# Shaping a minibinder against a blue-light sensor

The binder covers a largely hydrophobic surface on an FAD-dependent sensor of blue light from Arcticibacter. There, an exposed strand edge lies beside a groove lined by helices, with charged residues around the rim. The 69-residue binder meets this surface with a short strand, a loop and two helices.

Target sequence: MLYSLIYFSTCTSLMRPEDLKLLSKQSARFNTENDLTGMLVYVEGRSVKYTEGRFMQILEGSRFMVQRVFSKIKEDCRHHQIVVLKEQAIKRREFRAWSLGFEILDLDKDRRLQEFFQLDSHILKSEEFKATNVPLIFLKSFYKSLFNIPEVETETSELRGFVQAH

Starting binder: ENYYYNADDEDGRFRPMPPESRYYFSLALILFVKGVRLLASGDNSPDSLKKLMREFEELDEEFERARRR

Predicted complex (target, then binder):
């Protein structure tokens, strides 16, 4: 039986690209060996006053392994204020492998981005929010945005142009 | 600069994010915030949540159109 868990957390220290590279290698090896799929996203918001980081991750796999890994994640000193956004049995995986992506946002450019770093943890913990699919859809949108974009567009455009040759 | 990693990649390397992906990622973040704000305001009706899900779908459709161009 497959299981899914999504969490959101606040970074203890900002993640440098070198830190993210090491995290991705260690996590990918462990997750692949234990048949865990999903996605980890690191979002860093920068403004003139401060810089903050957040993690969001979905893990998919056996209930035993997902819960065991999450117990280790809860004790990881690289983050705190960990909130479970959704936890459920699932019929099929939404992610083919385990992926990591990160984004650095200019918070002074758009106030709506600032609000992501000010989300109310009581709402995030609420049963009403857990009943939504907002976190899953967000993570799937990010995952889709990374996958297959240049290859599909480039190949299709070149073939059509060549075939219509005159 | 922003990067991603996918365990399916043969090399397992960090890769630069396509510019379109970064744009649509920021819009998806804004929709995530909107979802939290709807519940904070007490507006958790099925109709309000359906509208939000349609906004995510429209974002995905816009992204696919930009990709095909």

Every structure and binding effect here is computed rather than measured. Each mutant is compared with the parent, the best design up to that point. Swaps always refer to the binder, and the target's residues are marked as such.

## The strand and its neighbors

Scored against the target, p.Tyr4Met/p.Asp60Leu shows a large predicted loss in affinity. In the parent, Tyr4 in the strand rests on target Leu146, while Asp60 in helix 2 hydrogen-bonds to target Ser141 and forms a salt bridge with target Lys144. Leucine can make neither polar bond, which may matter, but the mutant cannot be placed reliably on the target, so its contacts are unknown.

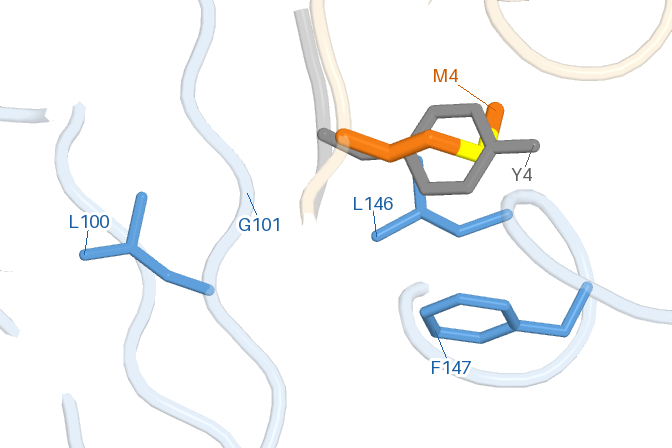
The p.Tyr4Met swap near target Leu146 and Phe147, with the old side chain gray, the new one orange and target residues blue. Only one of the repeated predictions is pictured each time, with dashes for its possible hydrogen bonds; the discussion ignores those that don't recur across predictions.

Applied to the parent, p.Asn2Arg/p.Tyr4Phe/p.Tyr5Phe/p.Ala28Phe is predicted to disfavor binding. Arg2 forms a salt bridge with target Glu103 but gives up asparagine's hydrogen bonds to that residue and the target Ile104 backbone. Phe4 adds contact with target Gly101, while Phe5 keeps its backbone pairing but leaves target Ala28. In helix 1, Phe28 reaches target Ser141 as well as Phe138. The added packing may not repay what the strand loses.

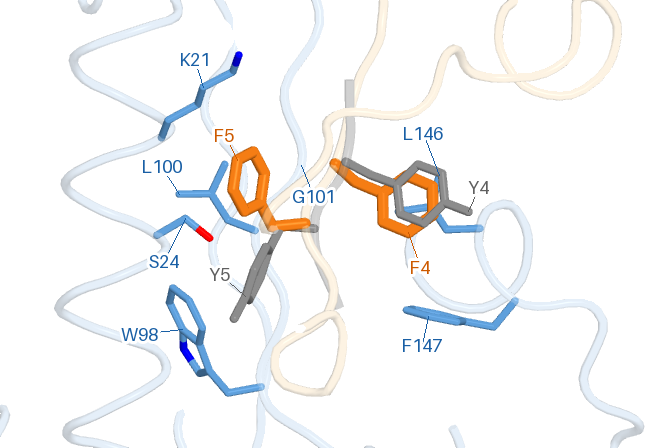
The p.Tyr4Phe/p.Tyr5Phe swaps with target Ser24, Leu100, Gly101 and Leu146.

## Helix 1 and the groove

In the binder, p.Leu29Thr/p.Ala40Trp is expected to lower affinity sharply. Leu29 sits among target Leu105, Phe116 and Phe138. The shorter, polar threonine keeps target Phe116 and touches Leu113 but loses the other two, probably leaving the hollow underfilled. Farther along helix 1, Trp40 finds only target Ile123, which alanine already reaches.

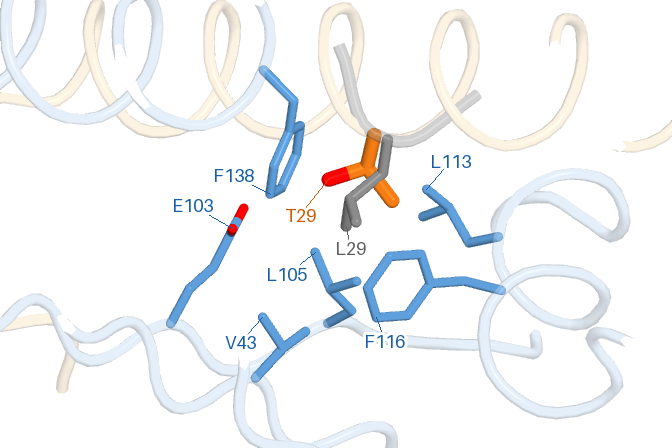
The p.Leu29Thr swap among target Leu105, Leu113, Phe116 and Phe138.

Next to the parent, p.Phe25Leu/p.Phe32Tyr is modelled to bind much worse. Phe25 reaches target Val41, Val43, Glu103, Phe138 and Phe142; leucine keeps only the last and adds target Ser145. Tyr32 retains all of phenylalanine's neighbors, including target Met56, Phe116 and Phe129, but brings a hydroxyl into an oily pocket. Both lost packing and an unpaired polar group are plausible costs.

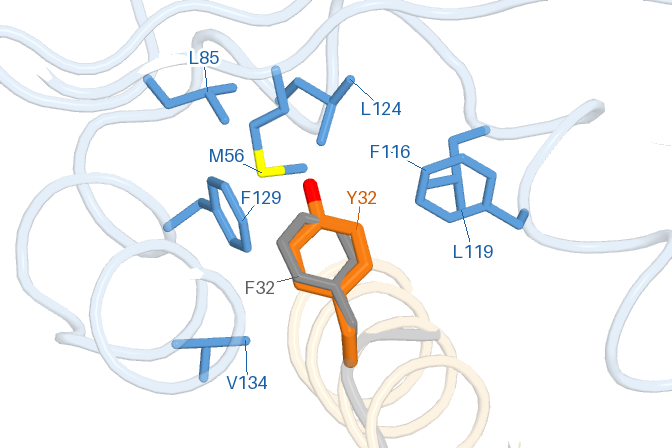
The p.Phe32Tyr swap among target Met56, Phe116, Leu119 and Phe129.

## The loop and the groove's rim

If p.Tyr4Phe/p.Ser21Gln/p.Arg22Ala/p.Arg68His is introduced, the predicted verdict is impaired binding. Phe4 adds packing against target Met39, Ser99 and Phe147. At the start of helix 1, however, Gln21 trades a hydrogen bond to the target Ser145 backbone for contact with target Leu146, and Ala22 cannot keep the salt bridge to target Glu103. Position 68 has no lasting contact either way. The polar losses may contribute.

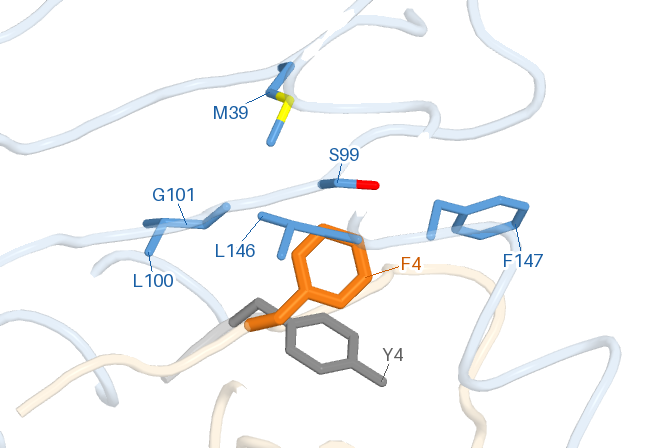
The p.Tyr4Phe swap with target Met39, Ser99, Leu146 and Phe147.

In the p.Met17Trp/p.Phe56Ile mutant, predicted recognition of the target is far poorer. Met17 in the loop lies on target Phe142 and Leu146; tryptophan keeps the first and exchanges the second for target Ser145. Ile56 in helix 2 retains target Ile137 and adds Val134. The whole binder shifts and Phe25 loses target Val41, perhaps because the rigid indole fits less easily than flexible methionine.

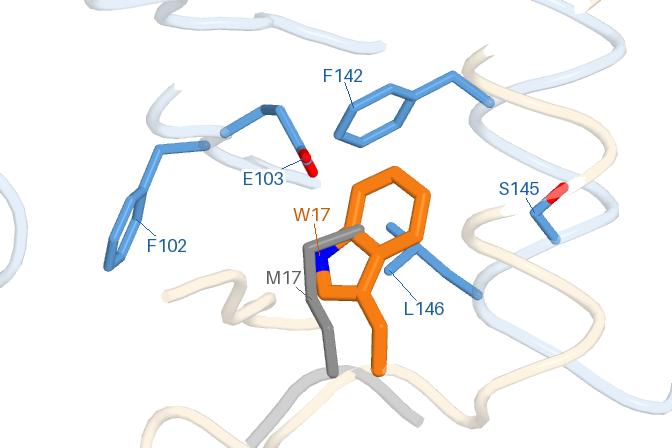
The p.Met17Trp swap near target Phe142, Ser145 and Leu146.

Scored against the target, p.Asp11Pro/p.Ser26Arg/p.Ala28Leu shows a predicted gain in affinity and becomes the parent. Pro11 brings a previously unengaged loop position onto target Ala28. Where serine only grazes target Leu113, Arg26 forms a salt bridge with target Glu103 and lies along Leu105. Leu28 extends alanine's contact with target Phe138 to Ser141 and Phe142. All three add contacts, so none can claim the gain alone.

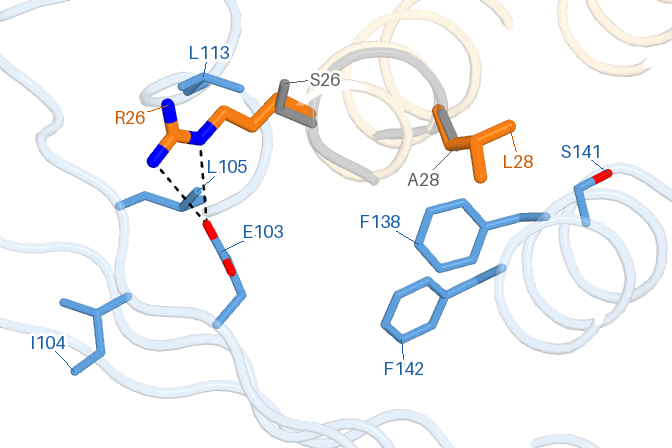
The p.Ala28Leu/p.Ser26Arg swaps with target Glu103, Leu105, Phe138 and Phe142.

Applied to this parent, p.Asp8Asn/p.Leu28Val/p.Ala40Gln is predicted to disfavor binding strongly. Asp8 in the loop hydrogen-bonds to target Tyr143 and touches Phe147, whereas neutral asparagine merely brushes target Arg96. Val28 falls short of target Phe142, and Gln40 gains no partner beyond target Ile123. Phe25 also leaves target Val41 and Val43, suggesting that helix 1 sits less snugly.

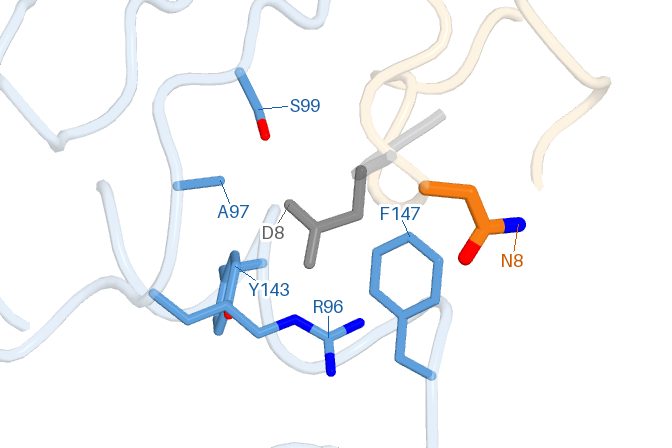
The p.Asp8Asn swap near target Arg96, Tyr143 and Phe147.

## The aromatic pockets and their surroundings

In the binder, p.Ile30Leu/p.Phe32Met/p.Phe56Tyr is expected to lower affinity. Leu30 still meets target Arg112 and Leu113, and Tyr56 still meets target Val134 and Ile137. The clearest difference is at Met32, which loses target Phe116, Leu119 and Pro135. A slender chain probably cannot fill this pocket as a flat ring does.

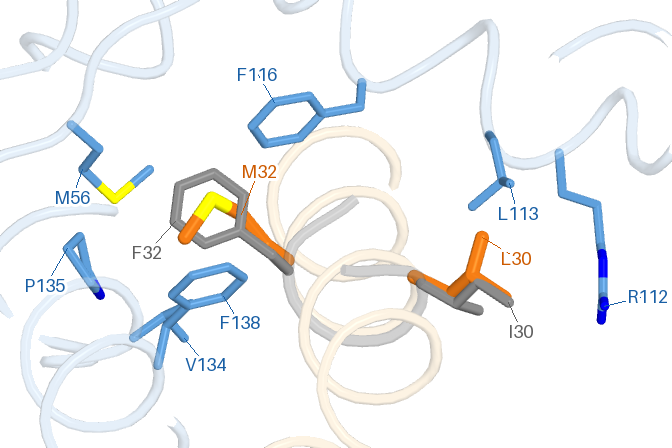
The p.Phe32Met/p.Ile30Leu swaps with target Met56, Arg112, Leu113 and Phe116.

Next to the parent, p.Leu29Phe/p.Val36Asp/p.Met53Gln is modelled to bind far worse. Phe29 reaches target Val43 and Glu103 but leaves Leu113. Asp36 loses target Phe129 and puts a charge against target Leu119 and Ile123, where shedding its water is likely to be costly. In helix 2, Gln53 only skims target Ile137, on which methionine rests.

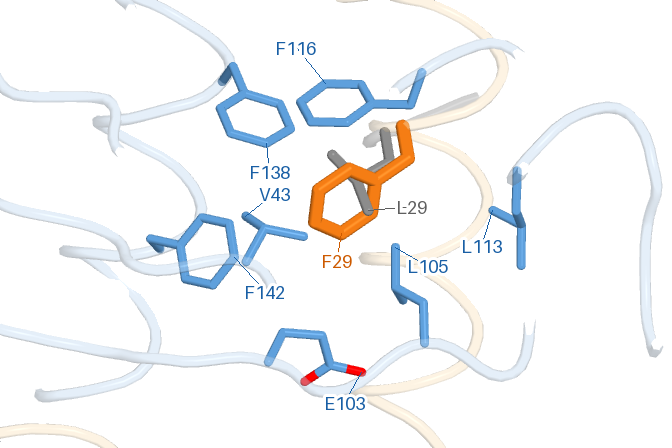
The p.Leu29Phe swap among target Val43, Glu103, Leu105 and Phe116.

If p.Arg13Phe/p.Phe25Tyr is introduced, the predicted verdict is weaker binding. Loop position 13 has no stable target contact with either side chain. Tyr25 hydrogen-bonds to target Ser145 and touches Leu146, but abandons target Val41, Val43 and Phe138. The hydroxyl seems to draw the ring out of its hydrophobic seat, a poor trade for a hydrogen bond.

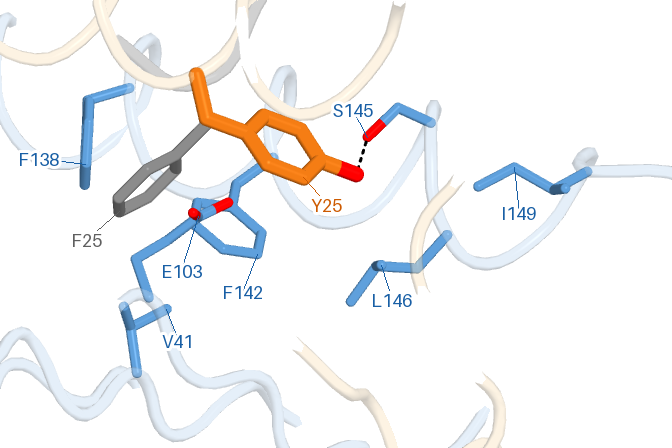
The p.Phe25Tyr swap with target Val41, Phe138, Phe142 and Ser145.

In the p.Tyr4Val/p.Tyr24His/p.Leu39Val/p.Ser45Thr mutant, predicted recognition is better, and it becomes the parent. Val4 gives up the backbone pairing and packing that tyrosine has with target Phe102 in the preceding parent. His24 sits more lightly than tyrosine on target Ser141 and Ser145. Val39 keeps target Ile123, Glu128 and Phe129, and loop position 45 stays unengaged. Elsewhere, Arg26 gains target Leu113 and Asp60 regains its hydrogen bond to target Ser141. The contacts at the swapped positions do not explain the gain.

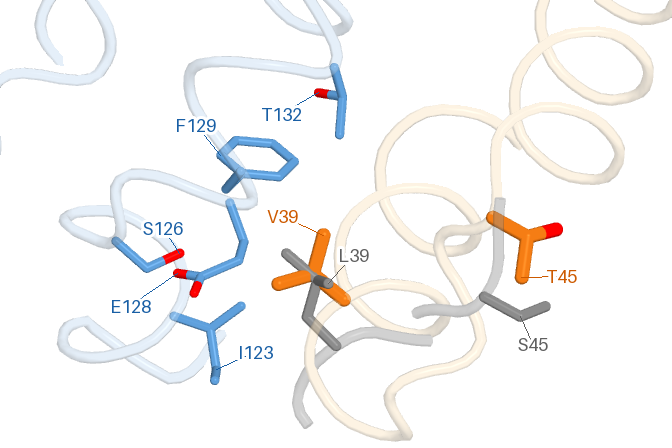
The p.Leu39Val/p.Ser45Thr swaps with target Ile123, Glu128, Phe129 and Thr132.

Scored against the target, p.Arg26Tyr/p.Leu28Ala/p.Phe32Tyr/p.Arg67Tyr shows a predicted loss in affinity. Tyr26 forfeits the salt bridge to target Glu103 and the packing on Leu105, while Ala28 retreats from target Ser141 and Phe142. Tyr32 again carries a hydroxyl into an unchanged set of nonpolar neighbors. At the end of helix 2, Tyr67 replaces a loosely engaged arginine and hydrogen-bonds to the target Asn148 backbone, apparently too little compensation.

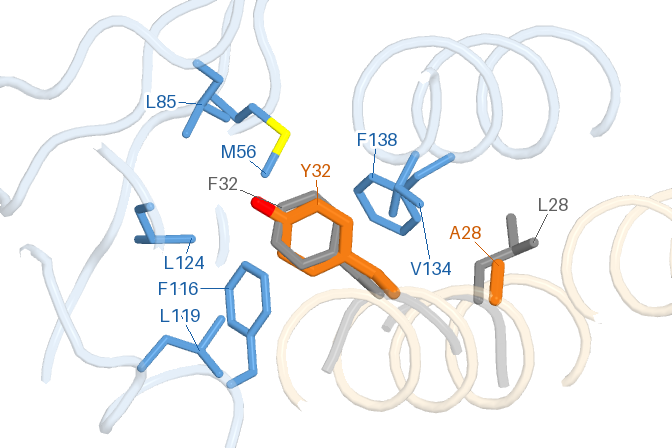
The p.Phe32Tyr/p.Leu28Ala swaps with target Met56, Phe116, Leu119 and Phe138.

## The loop and the strand edge

Applied to the parent, p.Ala7Pro/p.Phe14Leu is predicted to favor binding, and both swaps are carried forward. Ala7 only brushes target Trp98, whereas Pro7 rests on target Ala97 and may stiffen the loop. Leu14 keeps target Leu20 and Lys21 but releases Ser24, Leu100 and Phe102. Tyr5 now packs against target Trp98, Ser99 and Leu100, so the smaller neighbor may let the strand settle closer. The gain comes despite Arg22 losing its salt bridge to target Glu103.

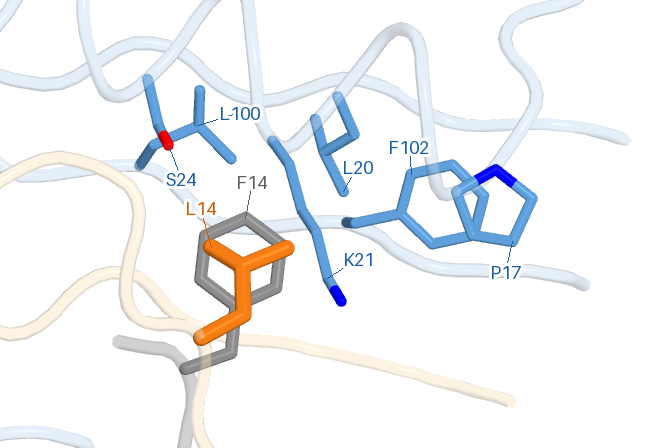
The p.Phe14Leu swap near target Leu20, Lys21, Leu100 and Phe102.

In the binder, p.Pro18Ser/p.Glu20Leu/p.Ser21Gln/p.Leu49Met is expected to leave affinity about the same, so the parent stays. Position 18 remains unengaged, and Leu20 makes only a glancing new contact with target Leu159. Gln21 replaces serine's faint contacts with a hydrogen bond to the target Ser145 backbone. Met49 rests on target Thr132 as leucine does. These peripheral positions seem tolerant, and glutamine at 21 is evidently not always harmful.

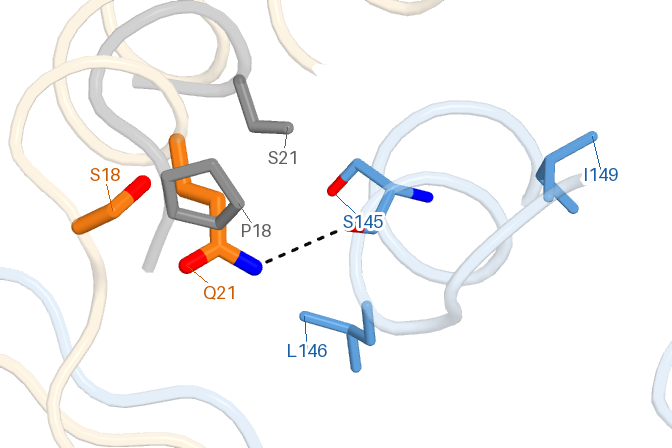
The p.Ser21Gln/p.Pro18Ser swaps with target Ser145, Leu146 and Ile149.

Next to the parent, p.Arg15Gln/p.Met17Phe/p.Pro18Ala/p.Phe25Leu is modelled to bind worse. Positions 15 and 18 have no lasting contact before or after. Phe17 keeps target Phe142 and Leu146 and trades Glu103 for Gly101 and Phe102. Leu25 again fails to reach target Val41 and Val43. Every swap tried at 25 loses those valines, which makes that loss a likely contributor.

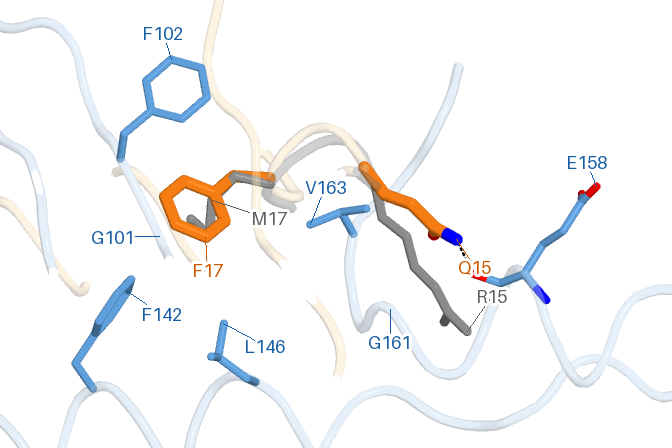
The p.Met17Phe/p.Arg15Gln swaps with target Gly101, Phe102, Phe142 and Leu146.

If p.Glu1Gln/p.Asn2Gly/p.Met53Glu is introduced, the predicted verdict is essentially no change, and the parent is kept. Gln1 pairs its backbone with target Ile104, which Glu1 scarcely reaches. Gly2 loses asparagine's side-chain contacts but bonds to target Glu103 through its backbone. Glu53 lies on target Ile137 as methionine does. Backbone bonds appear able to stand in for side-chain bonds at this terminus.

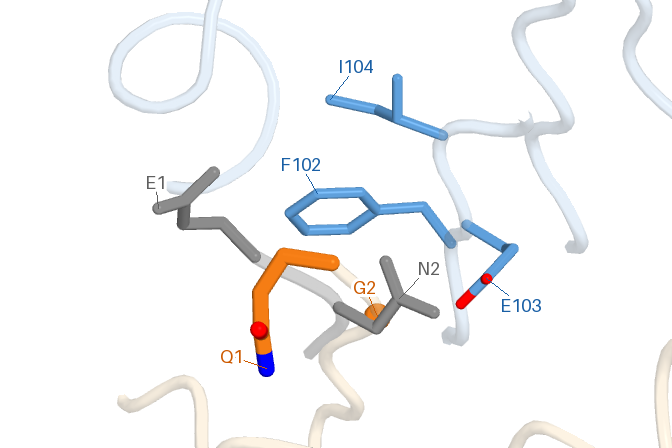
The p.Asn2Gly/p.Glu1Gln swaps with target Phe102, Glu103 and Ile104.

## The interface as a whole

The best design carries p.Tyr4Val/p.Ala7Pro/p.Asp11Pro/p.Phe14Leu/p.Tyr24His/p.Ser26Arg/p.Ala28Leu/p.Leu39Val/p.Ser45Thr. It is predicted to bind far better than the starting binder, and its interface is modelled with confidence.

Final binder: ENYVYNPDDEPGRLRPMPPESRYHFRLLLILFVKGVRLVASGDNTPDSLKKLMREFEELDEEFERARRR

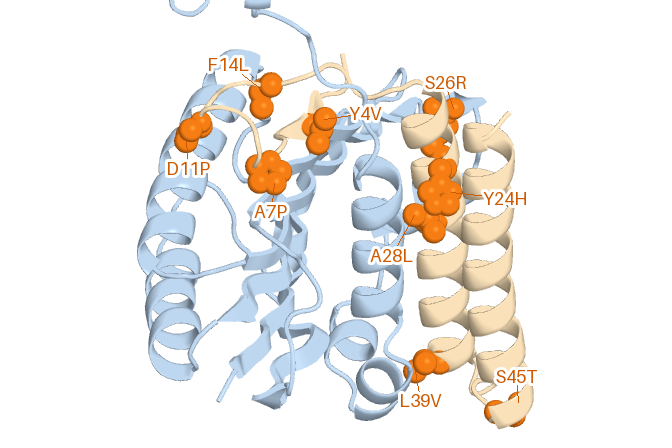
The final complex, with the target pale blue, the binder pale orange and side chains that differ from the start as orange spheres.

Because the swaps come in groups, preferences at single positions are inferences. The predictions favor a hydrophobic face on helix 1, closely matched to the groove. That means phenylalanine at 25, reaching target Val41 and Val43, and at 32, between target Met56, Phe116 and Phe129. Leucine suits 28 and 29, on target Phe138, while small nonpolar residues suit 36 and 40, on target Ile123.

Around this core, the predictions favor a strand paired with target Leu100 and Phe102, prolines at loop positions 7 and 11, leucine at 14 and flexible methionine at 17. At the rim, the best design has Arg26 lying along target Leu105 and Leu113, Arg37 paired with target Glu115, and Asp60 bonded to target Ser141 and Lys144.

The predictions argue against hydroxyls or smaller side chains at 25 and 32, a charge at 36, and extra bulk at 17, 29 or 40. On this surface, a side chain's fit appears to count for more than its size.